# Refining an antibody against a DUF1659 protein

An arginine in one loop of the target holds the antibody in an unexpected way, through a hydrogen bond from backbone to backbone. Beside it runs a helix whose face meets the heavy chain. The target is a DUF1659 domain-containing protein from Aneurinibacillus, and the binder is an antibody Fv. All structures and binding outcomes here are predictions, with no measurements behind them.

Target: MSIVTAPESAQLVLVLQDGVDVKGNPRIKRRKLGPIRAAASSQEVYDTASAIASLQSLSFLRAEQVVQTQIEQG

Starting Fv: VH: EVKLVESGGGLVQPGGSRKLSCAASGFTFSYSFMAWVRQAPGKGPEWVAFIVLNGVLMYYADTVTGRFTISRENAKNTLYLEMSSLRSEDTAMYYCARMGNSRGVGRPYDYWGQGTSVTVSS VL: DVVMTQTPLSLPVSLGDQASISCRSSQSVLDSDGDSELHWYLQKPGQSPKLLIYKISNRASGVPDRFSGSGSGTDFTLKISRVEAEDLGVYFCSQSDLVISTFGGGTKLEIK

The predicted pose of the binder on its target:
């Protein structure tokens, strides 16, 4: 008996700074960029996020990858 | 000089499939965001699909999601659009377009090809 | 989705006239990123669209200074100070939010 995982899906999120709030903390803005290829490497994900961030004026803080993995009995 | 040349259009029956190609030259294709934009007769343009530099992320208009696939081969300077389950409302001129990618110019479609016509009719 | 509405649909003019074309968006074009991604294109008969004005008011390379763009928020205008025969065709406005673009239905500039 084996456990199988289905191909991953991943949501790429662009995390930006939109100034500071009244207490001086960074104001965070998250932009969902949509699903990416299941096999995309971390470098490809970062390069994609960085390239899209260059199209807009807010400071790019980081990329986030939200992954859902289906785990089932084979 | 920037050049974008689309091909692969023609007459197709409803439910059929087509693959469009766009040959790019005169710029570094791998540094450009690319899109397909279509225009039905007498109508304004409608964005169809968008693909990032390395092909990792693609966006689709709701009207084509699940039926169309954008892809690119950077080594061949070629953009593709695979279309399936075609409907009469997909009848249009299909343009390959380059998106501007600098803060100074912004994100207009700064170059368009001449288009390839797709007609979905029995 | 953002809807771009252009008026008029058809604009007959005499050569040498001023022309004014309106574009209204259903949502503010100045997005939360502070970018003003409102653009104008000219499609001459039998040709593909060509970029005319980018970011509200900047003329693309080779575009004569008789073309000017203005506006803010949801209301935008393209003006042609002296219409010439080469200006005939259909004008489209567009906006984009990051990578998704929406176009107006067009305004046909024609000689009456």
């Amino acid at each position: 008996m084996s456990i199988v995982t289905a191909p991953e899906s991943a949501q790429l999120v662009l995390v930006l700074q939109d100034g500071v709030d009244v207490k001086g903390n960074p104001r965070i803005k998250r932009r969902k960029l949509g699903p990416i290829r299941a096999a995309a490497s971390s470098q490809e994900v970062y390069d994609t996020a960085s390239a899209i961030a260059s199209l807009q004026s807010l400071s790019f803080l980081r990329a986030e990858q939200v992954v859902q993995t289906q785990i089932e009995q084979g | 000089e920037v050049k974008l040349v689309e091909s692969g259009g023609g007459l197709v029956q409803p439910g059929g499939s087509r693959k469009l190609s766009c040959a790019a030259s005169g710029f570094t294709f791998s540094y450009s965001f690319m899109a397909w934009v279509r225009q039905a007769p007498g109508k304004g343009p409608e964005w169809v699909a968008f693909i990032v530099l390395n092909g990792v992320l693609m966006y689709y208009a709701d009207t084509v999601t699940g039926r169309f696939t954008i892809s690119r081969e950077n080594a061949k300077n070629t953009l593709y659009l695979e279309m399936s389950s075609l409907r009469s409302e997909d009848t249009a001129m299909y343009y390959c377009a380059r998106m501007g990618n600098s803060r100074g110019v912004g994100r207009p479609y700064d170059y368009w090809g001449q288009g390839t016509s797709v007609t979905v009719s029995s | 989705d953002v809807v771009m509405t252009q008026t008029p649909l058809s604009l007959p003019v005499s050569l040498g006239d001023q022309a004014s074309i309106s574009c209204r968006s259903s949502q503010s074009v100045l997005d939360s990123d502070g970018d003003s991604e409102l653009h104008w294109y000219l499609q001459k008969p039998g040709q593909s669209p060509k970029l005319l004005i980018y970011k509200i008011s900047n003329r693309a390379s080779g575009v004569p200074d008789r073309f000017s763009g203005s506006g803010s928020g949801t209301d935008f205008t393209l003006k042609i100070s002296r219409v010439e025969a080469e200006d005939l065709g259909v004008y489209f406005c567009s906006q984009s939010d990051l990578v998704i673009s929406t176009f107006g239905g067009g305004t046909k500039l024609e000689i009456k």

Binder residues carry H: for the heavy chain or L: for the light chain, and unprefixed residues belong to the target. Numbering is sequential along each chain. Each mutant is made from the best design so far, the incumbent, and compared with it.

## The helix face and the strand around Arg31

The first mutant combines H:F33L and L:D31E. H:Phe33, in CDR-H1, lies against Ala51, Ile52 and Leu55 of the helix, while L:Asp31, in CDR-L1, has no steady partner. Benchmarked against the incumbent, it ranks about equally for predicted binding and is set aside. H:Leu33 reaches only Leu55 and L:Glu31 stays free, suggesting that the ring is dispensable.

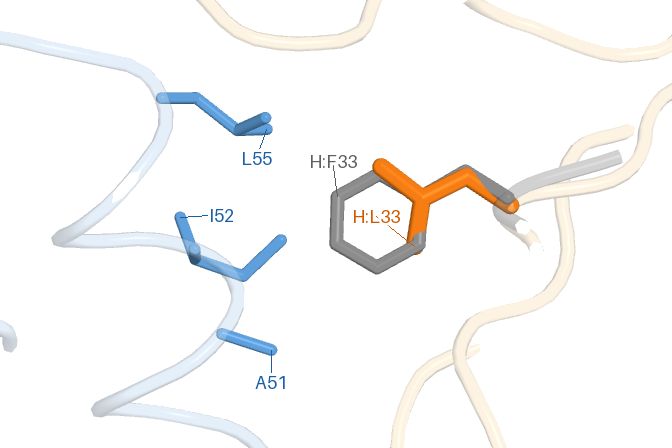
H:F33L beside Ala51, Ile52 and Leu55, with the old side chain gray, the new one orange and target residues blue. Throughout, dashed lines are the polar contacts of just the one model drawn; the text counts only contacts that most of the models share.

Next come H:L57W and L:L98E. H:Leu57, in CDR-H2, touches Leu33, Ile36 and Thr48; L:Leu98, in CDR-L3, touches Arg31 and Ile52. Here's the takeaway: predicted binding deteriorates sharply. No reliable complex emerges. Tryptophan may be too bulky, or glutamate's charge may be costly beside Ile52.

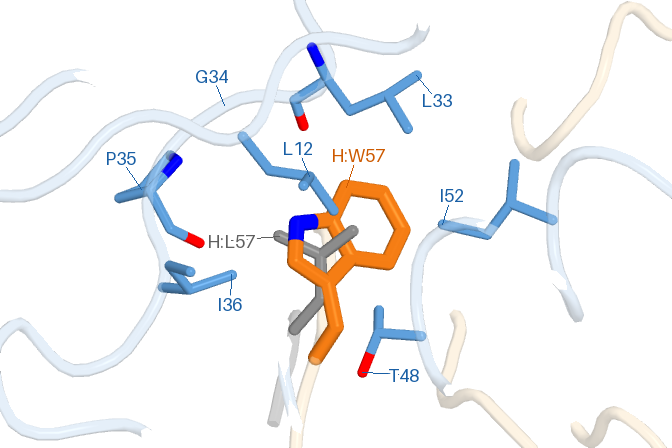
H:L57W with Leu12, Leu33, Ile36 and Thr48.

H:F33K replaces the ring on the helix, and L:D97E lengthens an aspartate that forms a salt bridge with Arg31. After these mutations, the binder is expected to show a large loss in affinity. Its placement is uncertain, but burying lysine against hydrophobic residues is a plausible penalty.

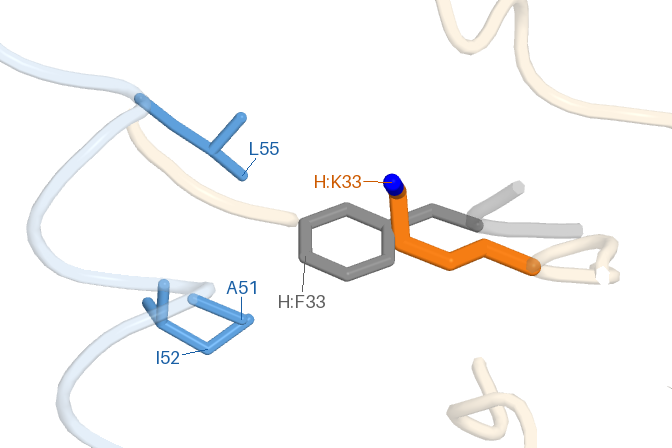
H:F33K with Ala51, Ile52 and Leu55.

## The loops flanking the helix

H:N54W replaces a hydrogen-bond partner of Thr48, and L:S32Y enlarges a serine that grazes Lys29 and Leu58. Predicted binding is improved, and this mutant becomes the incumbent. H:Trp54 rests on Glu44, its backbone bonds to Arg37, and H:Val56 gains Val45 and Thr48. L:Tyr32 only brushes Leu58. Better seating of CDR-H2 could explain the gain, though neither mutation is tested alone.

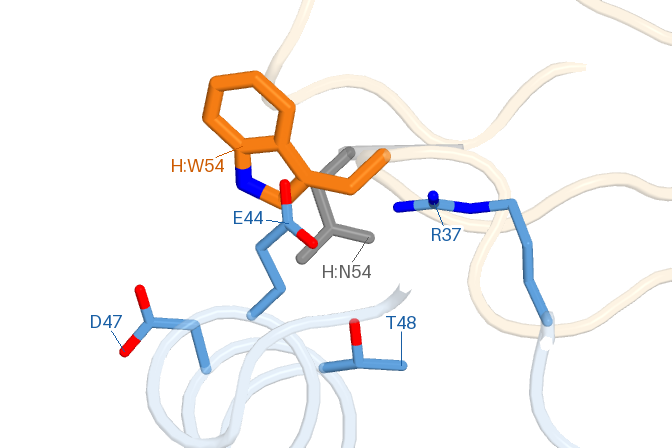
H:N54W with Arg37, Glu44, Asp47 and Thr48.

H:F33L again trims the ring on the helix, now with L:D33T at an aspartate skimming Gln56, Ser57 and Leu58. With these changes, the complex is predicted to form less readily. L:Thr33 meets Leu58, H:Leu33 keeps only Leu55, and H:Trp54 loses its bond to Arg37. The heavy-chain losses may outweigh new packing elsewhere.

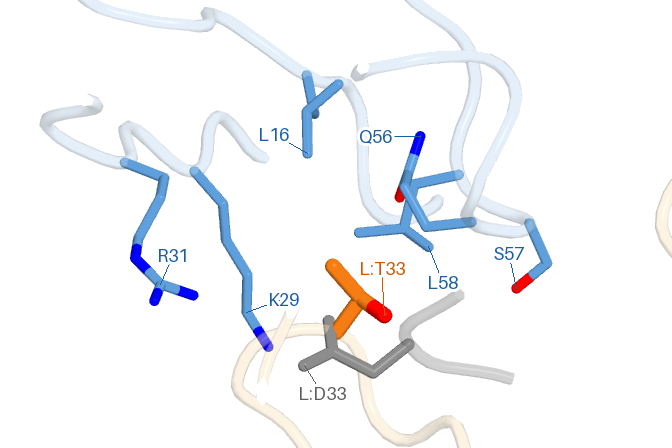
L:D33T with Gln56, Ser57 and Leu58.

Another mutant joins H:V52I, H:L57W and L:Y32N. H:Val52 touches Thr48, H:Leu57 lies on Leu33, Gly34 and Ile36, and L:Tyr32 grazes Leu58. Against the incumbent, it ranks far lower for predicted binding, with no dependable pose. Both mutants carrying H:Trp57 fare badly, which suggests crowding there without proving it.

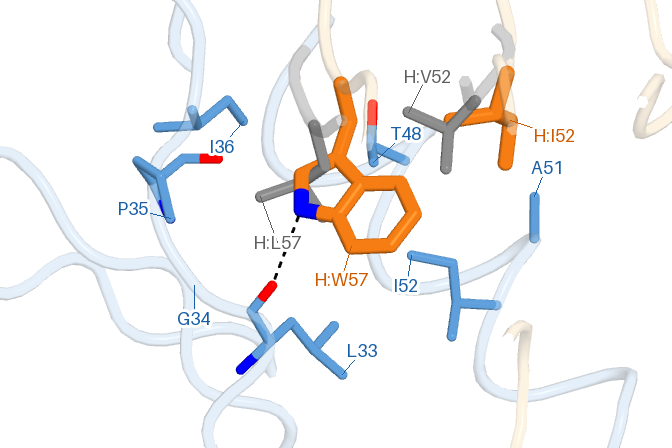
H:L57W and H:V52I with Leu33, Ile36, Thr48 and Ile52.

H:F33L, at the contact with Ala51, Ile52 and Leu55, is now paired with H:G55N, at a glycine just reaching Arg37. The takeaway is that modelled binding deteriorates. The backbone of H:Asn55 bonds to Arg37 while that of H:Trp54 lets go, and H:Leu33 retains only Leu55. Replacing glycine may shift the loop unfavorably.

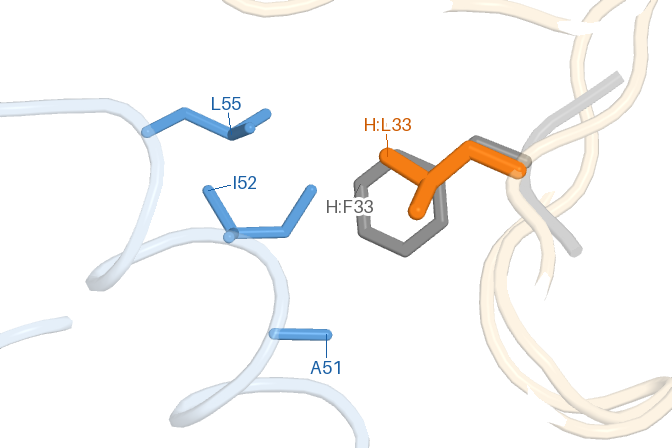
H:F33L with Ala51, Ile52 and Leu55.

H:W54T removes the ring on Glu44, and H:R107M changes a CDR-H3 arginine resting on Leu55. Afterward, the binder shows a predicted loss in affinity. H:Thr54 keeps the backbone bond to Arg37 and hydrogen-bonds to Glu44, but H:Met107 scarcely reaches Leu55. An added polar bond, which must compete with water, may not repay the lost packing.

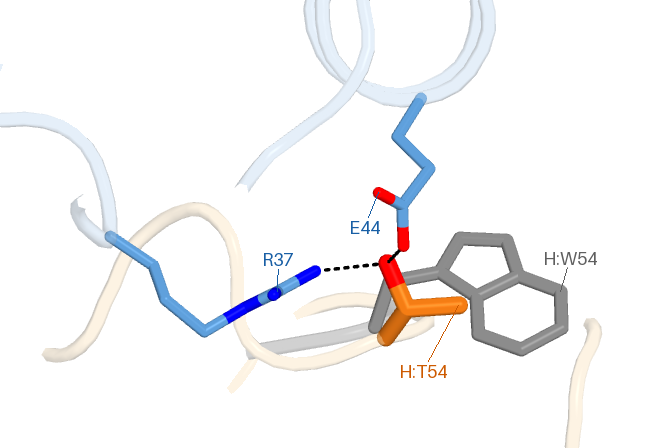
H:W54T with Arg37 and Glu44.

H:L53I reshapes a leucine lying on Asp47 and Thr48, while L:D33S shortens the aspartate near Gln56, Ser57 and Leu58. Predicted binding is preserved, and the incumbent stays. H:Ile53 keeps the same partners and L:Ser33 settles against Gln56 and Leu58, so both sites appear to accept these modest changes.

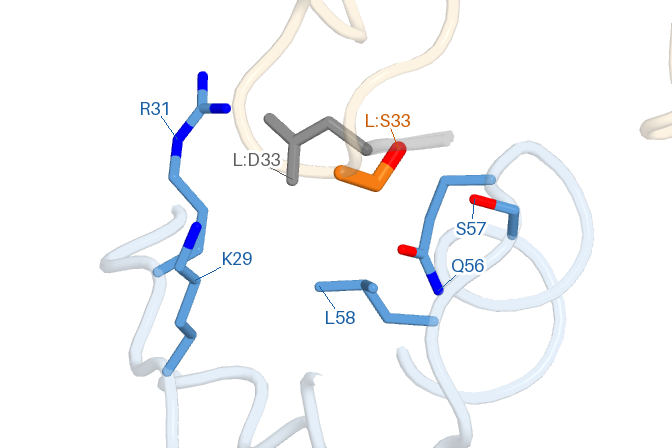
L:D33S with Gln56, Ser57 and Leu58.

H:G55W enlarges the glycine beside Arg37, and L:D35K reverses the charge of an aspartate with no steady contact in the incumbent. If the binder undergoes both, its complex is expected to form far less readily. There is no trustworthy structure to explain why, though the CDR-H2 turn may need glycine's backbone freedom.

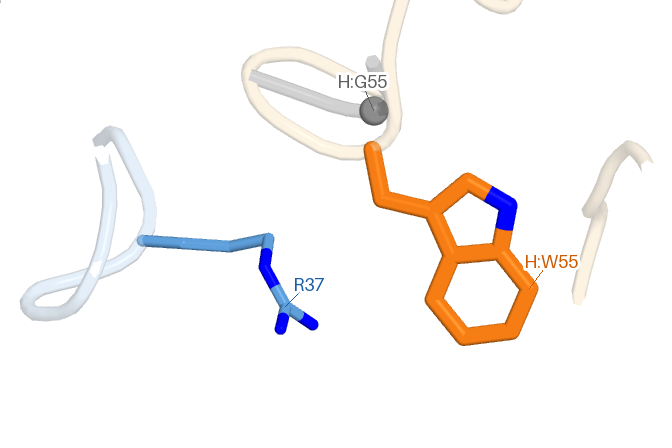
H:G55W beside Arg37.

H:W54Y, H:G55E and H:V56Y rewrite that turn. H:Trp54 covers Glu44, H:Gly55 grazes Arg37, and H:Val56 sits among Ile36, Glu44, Val45 and Thr48 while pairing with the Arg37 backbone. Compared with the incumbent, this mutant ranks lower for computed binding. H:Tyr54 still meets Glu44, and H:Glu55 hardly engages Arg37. H:Tyr56 adds hydrogen bonds to the helix but loses the backbone pairing, which may matter more.

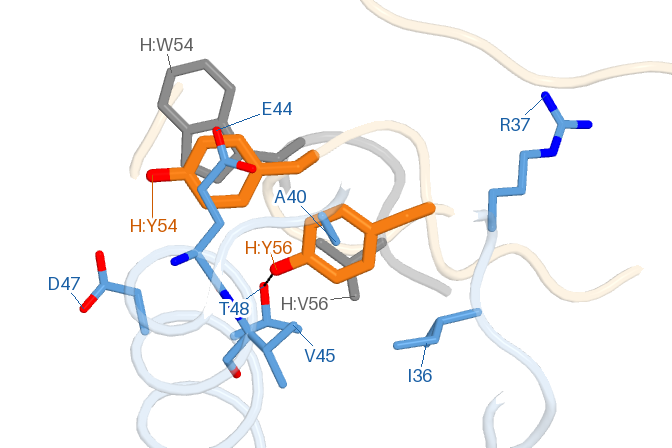
H:V56Y and H:W54Y with Ile36, Arg37, Glu44, Val45 and Thr48.

## The rim around Leu55 and its neighboring contacts

H:G106W and L:G34T add side chains to glycines that lack lasting target contacts. Here the takeaway is that predicted binding holds steady, so neither is kept. H:Trp106 hydrogen-bonds to Ser54 and lies over Ser54 and Leu55, while L:Thr34 brushes Lys29. The added contacts do not explain the unchanged result.

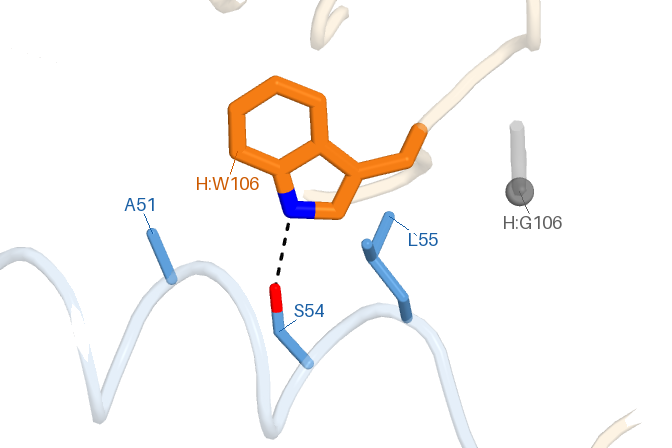
H:G106W with Ala51, Ser54 and Leu55.

H:G55L and L:Y32P alter residues that lightly touch Arg37 and Leu58, respectively. After these mutations, the binder is predicted to lose much of its affinity, and it cannot be placed with confidence. Removing glycine and adding proline both restrict the backbone, so either loop might be distorted.

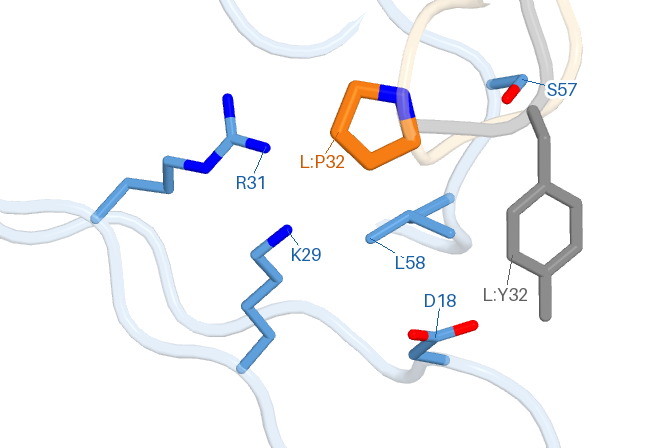
L:Y32P, with the mutant laid onto the earlier design's pose, near Lys29, Arg31 and Leu58.

H:V52S shrinks the valine on Thr48, and H:N101Q extends an asparagine skimming Ser54 and Leu55. Modelled binding is improved, making this the incumbent. H:Ser52 only grazes Thr48, which H:Leu57 now reaches, and H:Gln101 remains at the fringe. The smaller residue may let CDR-H2 settle, but the contacts offer no clear cause.

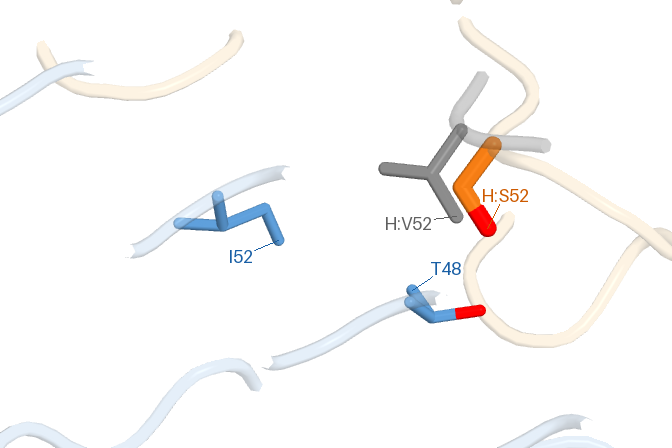
H:V52S with Thr48 and Ile52.

H:Y31S removes a ring with no steady partner, while H:R103K replaces an arginine spanning Leu55, Gln56 and Ser57. With both, the complex is expected to form about as readily, leaving the incumbent in place. H:Ser31 stays free and H:Lys103 touches only Ser57, so the arginine's wider reach seems to add little.

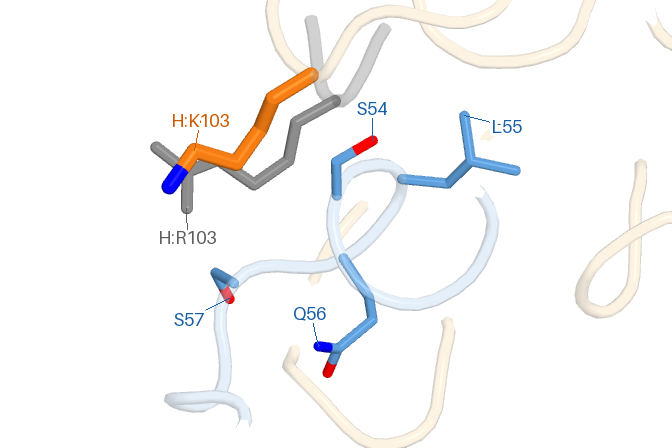
H:R103K with Ser54, Leu55, Gln56 and Ser57.

H:G55N, H:G100Y and L:Y32S come together. H:Gly55 borders Arg37, H:Gly100 has no stable contact, and L:Tyr32 by now leans on Leu16, Arg31 and Gln56. Benchmarked against the incumbent, the mutant ranks lower for predicted binding. Neither H:Tyr100 nor L:Ser32 engages the target, and H:Asn55 again takes over the Arg37 bond from H:Trp54. The altered turn or the lost tyrosine packing could be responsible.

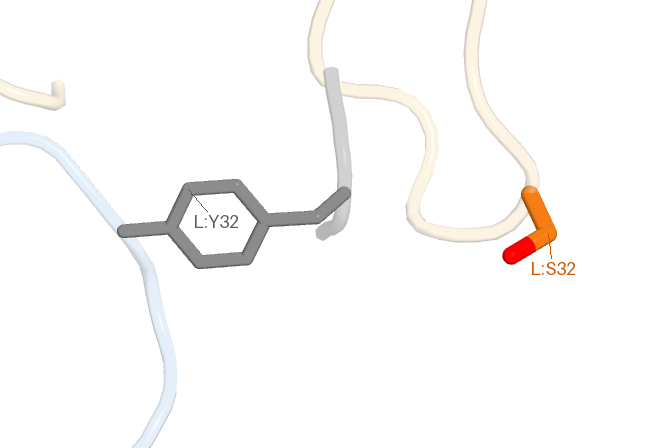
L:Y32S, with the old binder laid onto the new pose and no target residue close enough to draw.

H:F33L is combined with H:R103S and L:L98I. H:Phe33 currently touches Ala51 and Ile52, H:Arg103 spans Leu55 to Ser57, and L:Leu98 meets Ile52. The takeaway: predicted binding improves, and the mutations are kept. H:Leu33 contacts Ile52, L:Ile98 lies against Arg31, H:Ser103 is free, and L:Asp33 gains Leu58. The hydrophobic side chains may fit better together, but no single mutation can claim the gain.

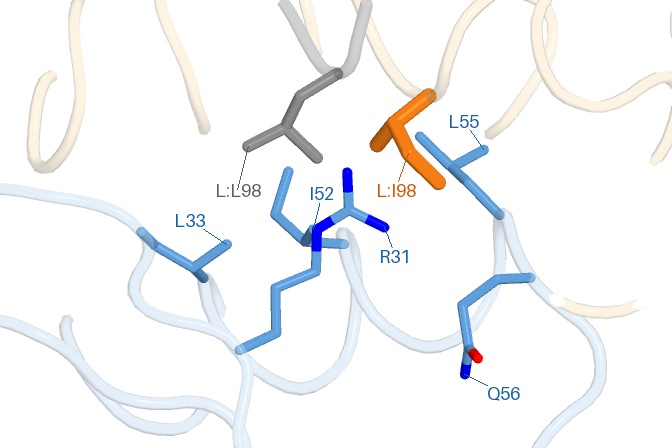
L:L98I with Arg31, Leu33, Ile52, Leu55 and Gln56.

## The whole interface

This last incumbent is the best design, with far better predicted binding than the start and a confidently modelled interface. It carries H:F33L, H:V52S, H:N54W, H:N101Q, H:R103S, L:S32Y and L:L98I.

Final Fv: VH: EVKLVESGGGLVQPGGSRKLSCAASGFTFSYSLMAWVRQAPGKGPEWVAFISLWGVLMYYADTVTGRFTISRENAKNTLYLEMSSLRSEDTAMYYCARMGQSSGVGRPYDYWGQGTSVTVSS VL: DVVMTQTPLSLPVSLGDQASISCRSSQSVLDYDGDSELHWYLQKPGQSPKLLIYKISNRASGVPDRFSGSGSGTDFTLKISRVEAEDLGVYFCSQSDIVISTFGGGTKLEIK

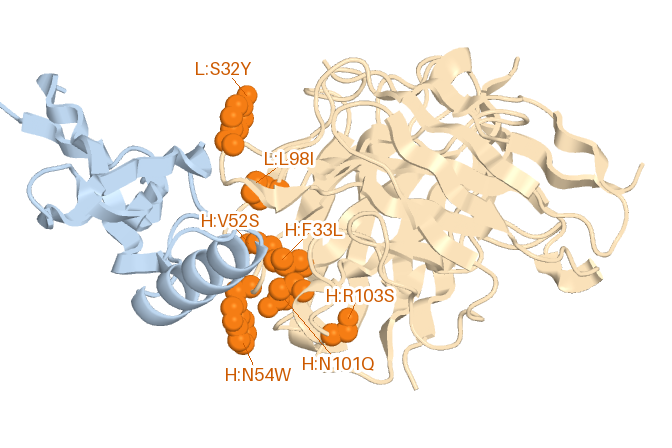
The final complex, with the target pale blue, the binder pale orange and side chains that differ from the start as orange spheres.

The predictions favor an interface built around CDR-H2. They prefer tryptophan at H:54 over Glu44, glycine at H:55, and a compact valine at H:56 that pairs with the Arg37 backbone. Aliphatic residues suit H:53 on the helix and H:57 against Leu12, Leu33, Ile36 and Thr48. Small serine fits at H:52, and H:Tyr59 bonds to the backbone of Leu33.

Around this core, the favored design places hydrophobic side chains at H:33 against Ile52 and at L:98 against Arg31. H:Gln101 and H:Arg107 cover Leu55, a small polar residue at L:33 meets the loop from Gln56 to Leu58, and tyrosine stays at L:32.

Because every mutation comes with others, the cautions are inferences. The predictions argue against replacing H:Gly55, putting tryptophan at H:57 or proline at L:32, and placing charge at H:33 or L:98. They also discourage giving up the Arg37 backbone pairing for extra side-chain contacts.